Side-chain swaps in a nanobody against dTDP-fucosamine acetyltransferase

The target is a bacterial dTDP-fucosamine acetyltransferase.

Target sequence: MSDIAFRAATPEDVAALHPLIERAYRGETAKAGWTHEADLLFDTRTSAEELSALIADPDRVILLAHRNGAPVGCVQVARIGDDRTYLGLLTVEPSLQASGLGRRLLAAAETEAVARFAARRMEMTVIHRRAELIAWYERRGYRPTGETRPFPVDPPRPELDFVVLEKGL

Starting nanobody, numbered sequentially along the chain: QVQLQESGGGLVEAGGSLRLSCLGSGLISILIFTGWFRQAPGKEREFVASIRRKDGSTNYADSVKGRFTISRDNAKNTVYLQMSSLKPEDTAVYYCAGIEFARLYVWGQGTQVTVSS

Computed backbone of the complex, before any changes:
Amino acid sequence: MSDIAFRAATPEDVAALHPLIERAYRGETAKAGWTHEADLLFDTRTSAEELSALIADPDRVILLAHRNGAPVGCVQVARIGDDRTYLGLLTVEPSLQASGLGRRLLAAAETEAVARFAARRMEMTVIHRRAELIAWYERRGYRPTGETRPFPVDPPRPELDFVVLEKGL
Amino acid sequence: QVQLQESGGGLVEAGGSLRLSCLGSGLISILIFTGWFRQAPGKEREFVASIRRKDGSTNYADSVKGRFTISRDNAKNTVYLQMSSLKPEDTAVYYCAGIEFARLYVWGQGTQVTVSS
Repeated sequence: MSDIAFRAATPEDVAALHPLIERAYRGETAKAGWTHEADLLFDTRTSAEELSALIADPDRVILLAHRNGAPVGCVQVARIGDDRTYLGLLTVEPSLQASGLGRRLLAAAETEAVARFAARRMEMTVIHRRAELIAWYERRGYRPTGETRPFPVDPPRPELDFVVLEKGL
Repeated sequence: QVQLQESGGGLVEAGGSLRLSCLGSGLISILIFTGWFRQAPGKEREFVASIRRKDGSTNYADSVKGRFTISRDNAKNTVYLQMSSLKPEDTAVYYCAGIEFARLYVWGQGTQVTVSS
């Protein structure tokens, strides 16, 4: 943990970052690590092209946690208003789940949102049946806004809707 | 930023047809789904149809299956909703929506569709 450093991702990081994201979303190791969301979502994977576009967007930053030059986690901050940002893509190497890296990434994202985007609020979404994940964010000062966003499947599955959480920064 | 702008709404007779367009601008390549929702007066916003960027697969609400078709033109950054056999209960404000893989929703401002009997 003390040998983990953080920085903004660059286009040169895509080749290493993309497999980390894919690993976190696929396979039994990813499921055991941090999310049943891969089983509940019908397309959660991104392409290297899409990831490059996110890194290049000046209204976003992807923070990369690395150890010995290898990515072990990431998180995206996206500007969505004058003083609001959205947190997404919080990713931890499956073998490092429960190591505190997720909390460190979240804290780094909040600091970056203020420093880079002058953010006063951070928003995110969680599948509403993930009560343990919601509680994890609540312990870090996030609170449900009361808004939900539908999961885009047919027939509609309200149990898979996203709840919106928000924190003042 | 991704922005979505709807067009094509209007007044149409029952049994008629109408095509809605959703023009995307900005970084639309990051959307994993684009689709349509609608909201009738006094009702909650409901899913209508979606199309997945990766493979073009489509989903439809039961109430519109066989009558509505979602499609896209990637060269024009546009998603279409072709509506046929329209019924008065299809009257609503129709919203284009996009979802990034990081679960951020982008919404258009909506376009009114009114189906007269």

All structures and changes in binding described here come from computational prediction, and none is a laboratory measurement.

The first variant, L104P in CDR3, is predicted to be neutral relative to the starting design, which remains the reference. Leucine packs against the target's I80 and Y86, while proline keeps Y86 and trades I80 for F162. The binder's neighboring R103 shifts the opposite way, from F162 to I80 and Y86, and its A102 loses a backbone hydrogen bond to Y86. The loop seems to redistribute its contacts without a net gain.

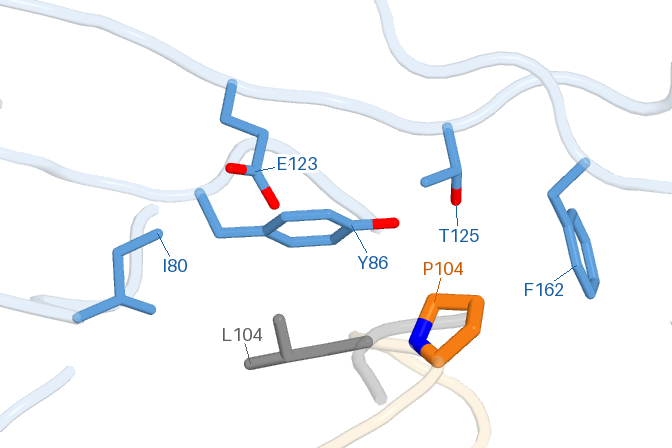
L104P near the target's I80, Y86 and F162, with the old side chain in gray, the new one in orange and target residues in blue. The close-ups each come from a single predicted structure, whose polar contacts are dashed; some don't hold up in repeat predictions, and the text doesn't count them.

R103H, also in CDR3, is expected to leave affinity about the same. Arginine packs on the target's F162 and hydrogen bonds to the backbone of T125, and the shorter histidine keeps only the packing. Elsewhere, the binder's I32 and F101 pick up the target's T44 and R45, respectively. Either the hydrogen bond contributes little or these gains offset it. The swap is not kept.

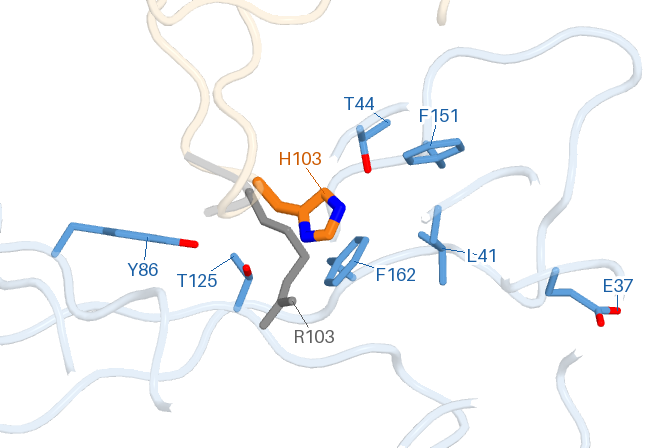
R103H with the target's Y86, T125 and F162.

Y105K is predicted to be strongly deleterious. In the reference, this CDR3 tyrosine lies against the target's R149 and F162 and hydrogen bonds to the backbone of P150. With lysine, the complex can no longer be modelled with confidence, so its contacts cannot be interpreted. Plausibly, losing the flat ring and bringing a positive charge near R149 both count against it. Tyrosine stays.

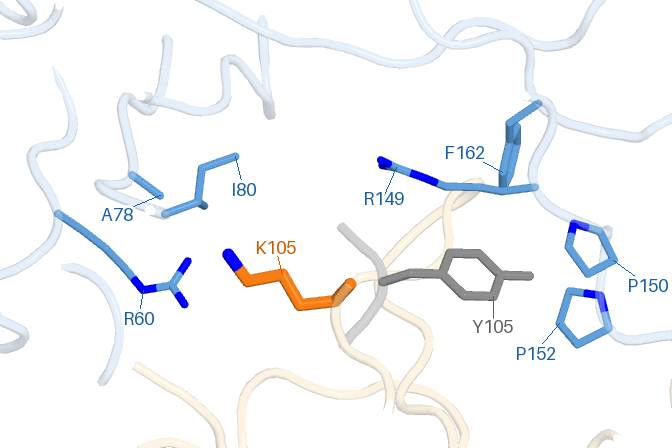
Y105K, overlaid on the reference pose, with the target's R149, P150 and F162.

I32R in CDR1 is expected to enhance affinity. Isoleucine has no consistent partner on the target, whereas arginine forms a salt bridge with E50 and a hydrogen bond to the backbone of R45. Its long chain and positively charged tip suit a site offering both a carboxylate and backbone oxygen, which probably explains the gain. The target's D57 also exchanges packing with the binder's L27 for a backbone hydrogen bond with Q1. This variant becomes the reference.

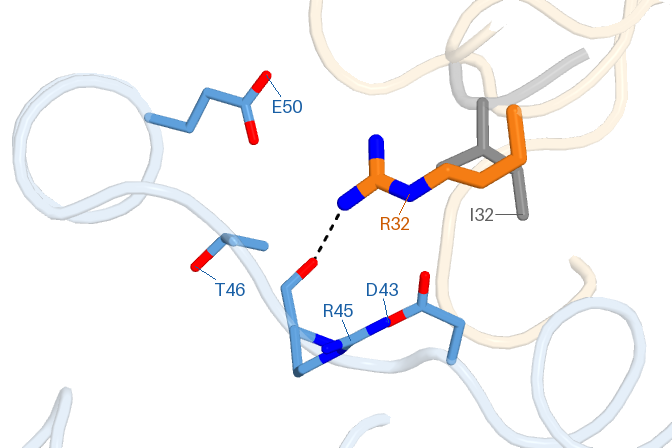
I32R with the target's D43, R45, T46 and E50.

The pair F33N+E100D underperforms the new reference in silico. In CDR1, F33 packs on the target's L40 and P152, but the small, polar asparagine only grazes P152. In CDR3, aspartate preserves the salt bridge that E100 makes with the target's R60. The binder's K54 gains a salt bridge to D43, while its D62 loses a backbone hydrogen bond to D154. Lost hydrophobic packing is a reasonable suspect, but this variant cannot separate the two swaps, and neither is kept.

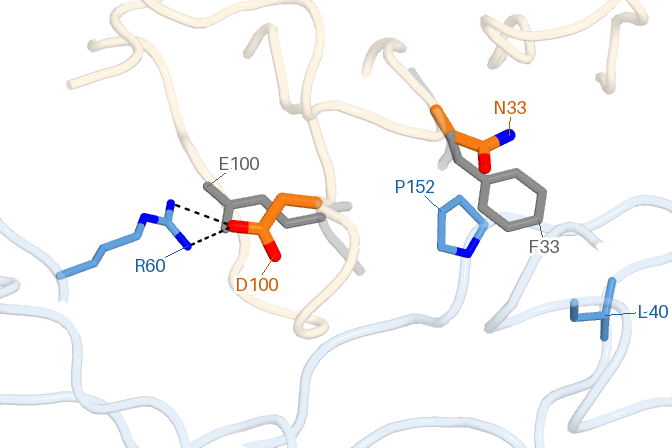
F33N+E100D with the target's L40, R60 and P152.

At the start of CDR3, I99R is computed to be unfavorable. Isoleucine rests on the target's P152, while arginine packs on F151 and finds no salt bridge. The binder gains backbone-directed hydrogen bonds from R32 to D43 and from R52 to L40, but its L27 and F101 lose their packing on A53 and L54, respectively, in a target helix. A compact hydrophobic residue seems to suit this largely nonpolar spot better than a long charged one, and I99 is retained.

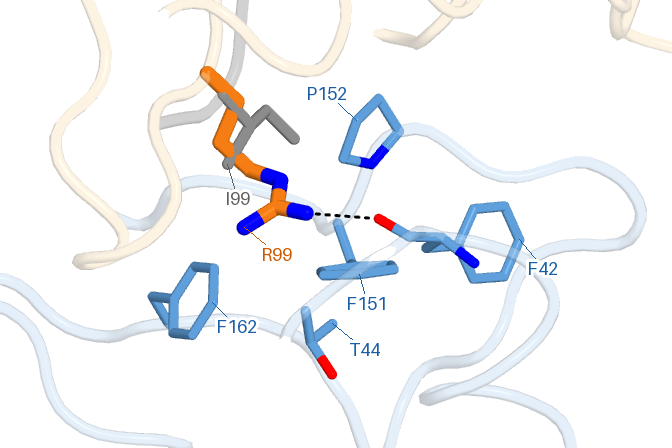
I99R with the target's F42, F151, P152 and F162.

I28T+A102T is predicted to be beneficial. Position 28 in CDR1 makes no lasting target contact as either residue. In CDR3, T102 does what alanine did, hydrogen bonding through its backbone to the target's Y86 and packing on G88. The new contacts appear in CDR2, where the binder's S50 and N59 hydrogen bond to the backbone of the target's P152 and D154, respectively. Contacts at the swapped positions do not explain the gain, and neither swap can be credited alone. Both enter the reference.

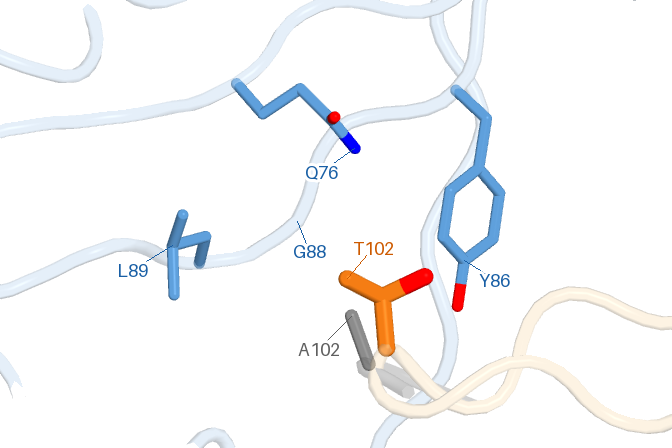
A102T with the target's Q76, Y86, G88 and L89.

Combining two CDR3 swaps, E100D+Y105F is expected to reduce affinity. Aspartate again holds the salt bridge with the target's R60. Phenylalanine keeps the tyrosine's packing on R149 and F162 but has no hydroxyl, and the hydrogen bond to the P150 backbone disappears. The binder's S50 also loses its bond to P152, and L27 loses contact with the target's L54. Either swap could be responsible, and the reference is unchanged.

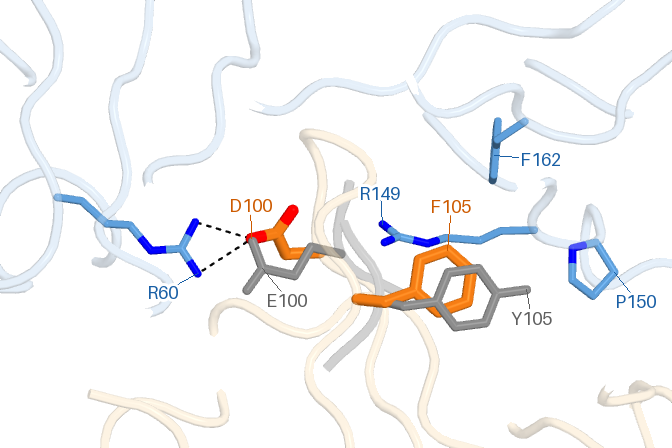
E100D+Y105F with the target's R60, R149, P150 and F162.

On its own, E100D also underperforms in silico. The salt bridge to the target's R60 survives, but aspartate is one methylene shorter, and the loop may have to shift to maintain it. Consistent with that, the binder's T102 leaves G88 and gains a hydrogen bond to Q76, and R103 gains a backbone bond to Y86, while the S50 bond to P152 and the L27 contact with L54 are lost again. E100 stays. Since this swap carries a predicted cost alone, the earlier pairs containing it do not establish one for F33N or Y105F.

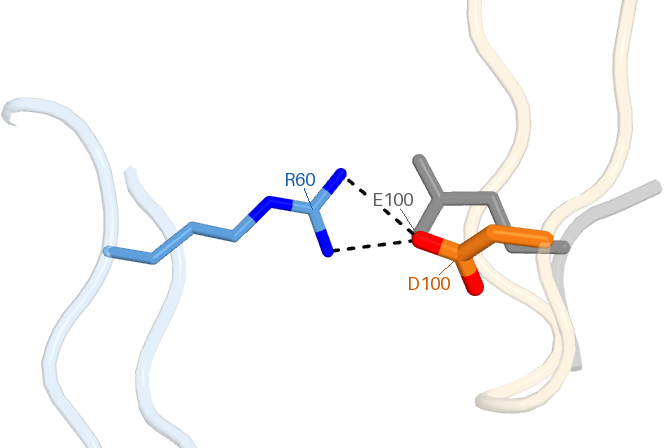
E100D with the target's R60.

L104M+Y105W, at adjacent CDR3 positions, is computed to be unfavorable. Methionine keeps the leucine's packing on the target's I80 and Y86, reaches A78 and adds a backbone hydrogen bond to Y86. Tryptophan retains R149 but loses both F162 and the bond to the P150 backbone, and the binder's N59 no longer hydrogen bonds to D154. A poor fit of the larger ring is a plausible cause, although the swaps are not tested separately. Both are dropped.

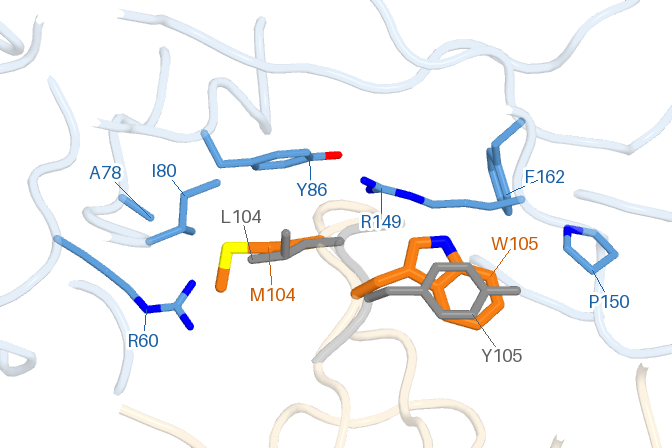
L104M+Y105W with the target's I80, Y86, R149, P150 and F162.

The single swap Y105S is predicted to be deleterious. Serine has a hydroxyl but lacks the ring that positions it, so it only brushes the target's R149 and loses F162 and P150. The binder's R32 also loses its bond to the R45 backbone, and a new salt bridge from its R52 to D43 does not make up the difference. Taken together, the variants at 105 suggest that tyrosine fits by supplying both a flat packing surface and a hydrogen bond at the appropriate distance. It remains in place.

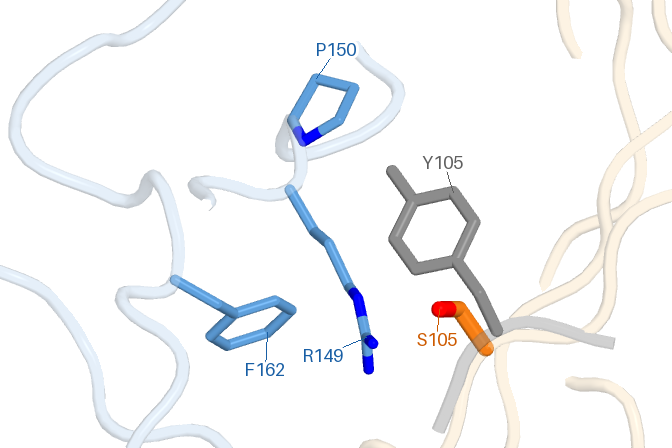
Y105S with the target's R149, P150 and F162.

Back in CDR1, R32F is expected to reduce affinity. Phenylalanine packs on the target's F42 and D43 but can make neither the salt bridge to E50 nor the hydrogen bond to the R45 backbone. The binder's F101 also loses T44, and T102 loses G88. With isoleucine and phenylalanine both trailing arginine, the site appears to reward polar pairing over hydrophobic bulk, and R32 is kept.

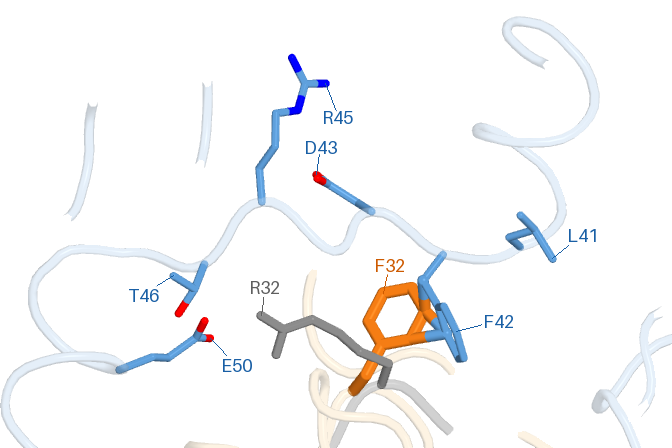
R32F with the target's F42, D43, R45 and E50.

The CDR1 pair L27R+R32T underperforms the reference in silico. L27 packs on the target's A53 and L54, while arginine there touches A53 and A56 and forms no salt bridge. Threonine at 32 packs on L41 and gives up the bonds to E50 and R45. In CDR2, the binder's R53 and K54 gain salt bridges to E50 and D43, respectively, but its F101 loses T44 and T46. Charge pairs elsewhere apparently do not replace what is lost, though the cost cannot be divided between the swaps. Neither is carried forward.

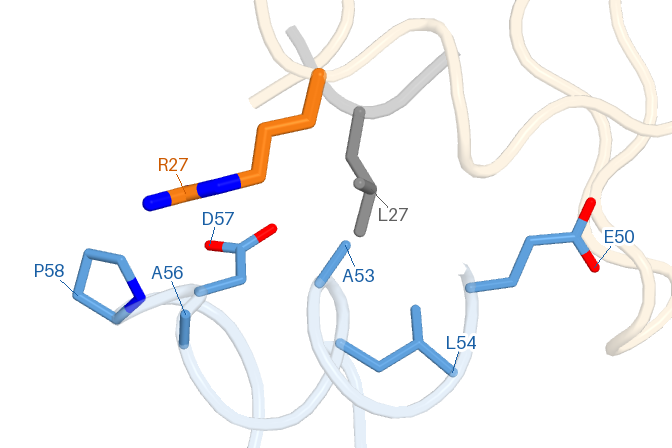
L27R with the target's A53, L54, A56 and D57.

I30E+S50Y is computed to be unfavorable. In CDR1, I30 packs on the target's E50 and L54, whereas glutamate makes only marginal contact with that helix and brings a negative charge near E50. In CDR2, tyrosine keeps the serine's packing on P152 but loses the hydrogen bond to its backbone, and the nearby N59 loses its bond to the target's D154. Each swap has a plausible cost, so neither takes the blame alone. The reference stands.

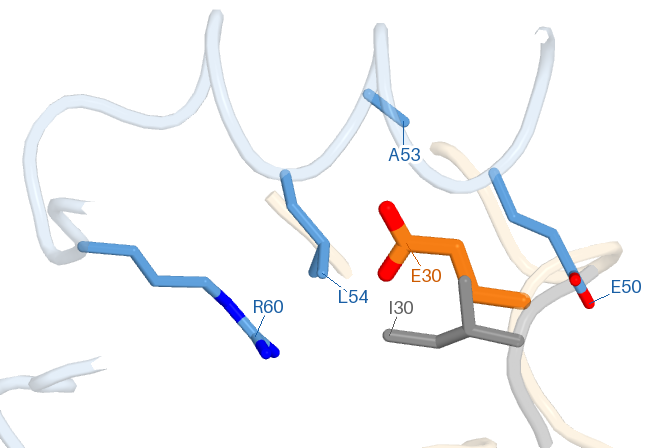
I30E with the target's E50, A53 and L54.

S29L in CDR1 is expected to enhance affinity. Serine hardly reaches the target's E50, while leucine packs against it. Glutamate has a nonpolar stem, so a hydrophobic side chain can rest on it while the carboxylate still pairs with the binder's R32. Packing also increases nearby, with the binder's R32 and F33 meeting F42 and its R52 meeting L41. The leucine may help seat CDR1 more snugly, and it joins the reference.

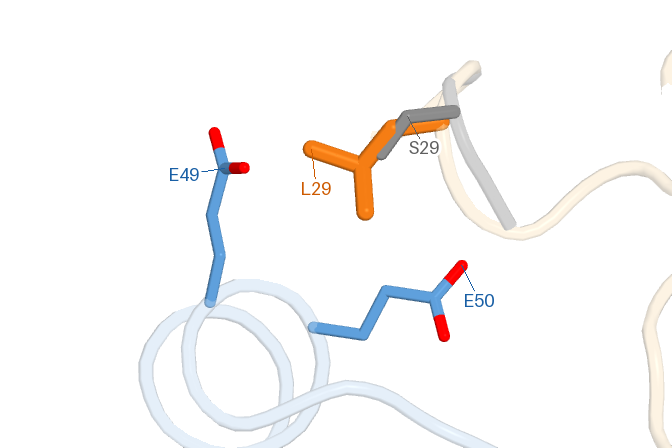
S29L with the target's E49 and E50.

F33Y, in the same loop, is predicted to be neutral. Phenylalanine packs on the target's L41, F42 and P152, and tyrosine keeps F42 and P152 without gaining a hydrogen bond. The ring seems to do the work, with the hydroxyl adding nothing evident. F33 is retained.

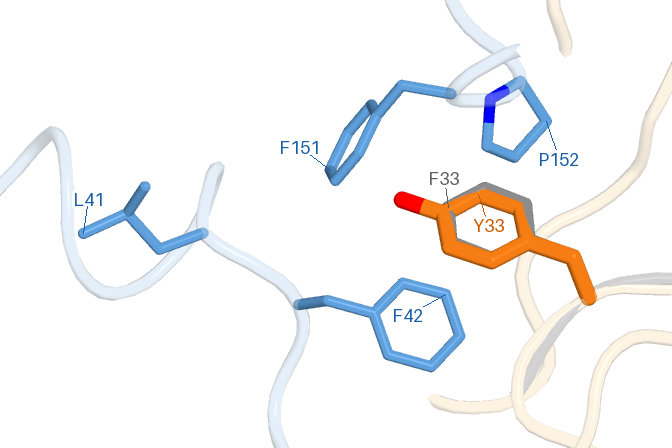
F33Y with the target's L41, F42 and P152.

The best design overall carries I28T+S29L+I32R+A102T. It outperforms the starting nanobody in silico by a large margin, and its interface is predicted with confidence.

Final sequence: QVQLQESGGGLVEAGGSLRLSCLGSGLTLILRFTGWFRQAPGKEREFVASIRRKDGSTNYADSVKGRFTISRDNAKNTVYLQMSSLKPEDTAVYYCAGIEFTRLYVWGQGTQVTVSS

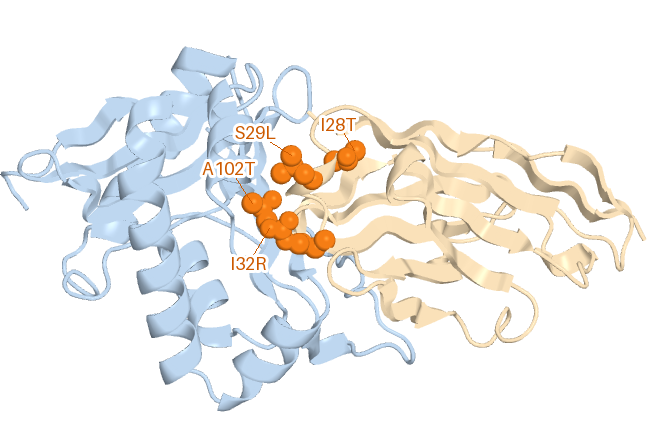
The final complex, with the target in pale blue, the binder in pale orange and the side chains that differ from the start as orange spheres.

For this target, the predictions favor a CDR1 that combines hydrophobic packing with a well-placed positive charge. The binder's L27, L29 and I30 cover the target helix bearing E50, A53 and L54, while R32 pairs with E50 and bonds to the backbone of D43 and R45. Either phenylalanine or tyrosine at 33 serves against the target's F42 and P152. In CDR2, the binder's S50 and N59 hydrogen bond to the backbone of the target loop at P152 and D154.

In CDR3, the predictions favor hydrophobic I99 against the target's P152, the full reach of E100 toward R60, and Y105 against R149, P150 and F162. The binder's F101 packs on T44, T46, L54 and L89 but is never varied, and the two threonines at 28 and 102 are supported only as a pair. Positions 103 and 104 tolerate histidine and proline, respectively, without predicted gain. The swaps to avoid are a hydrophobic residue at 32, arginine at 99, aspartate at 100, and serine or especially lysine at 105. Charged residues at 27 and 30 also look unpromising, though each is tested only alongside another swap.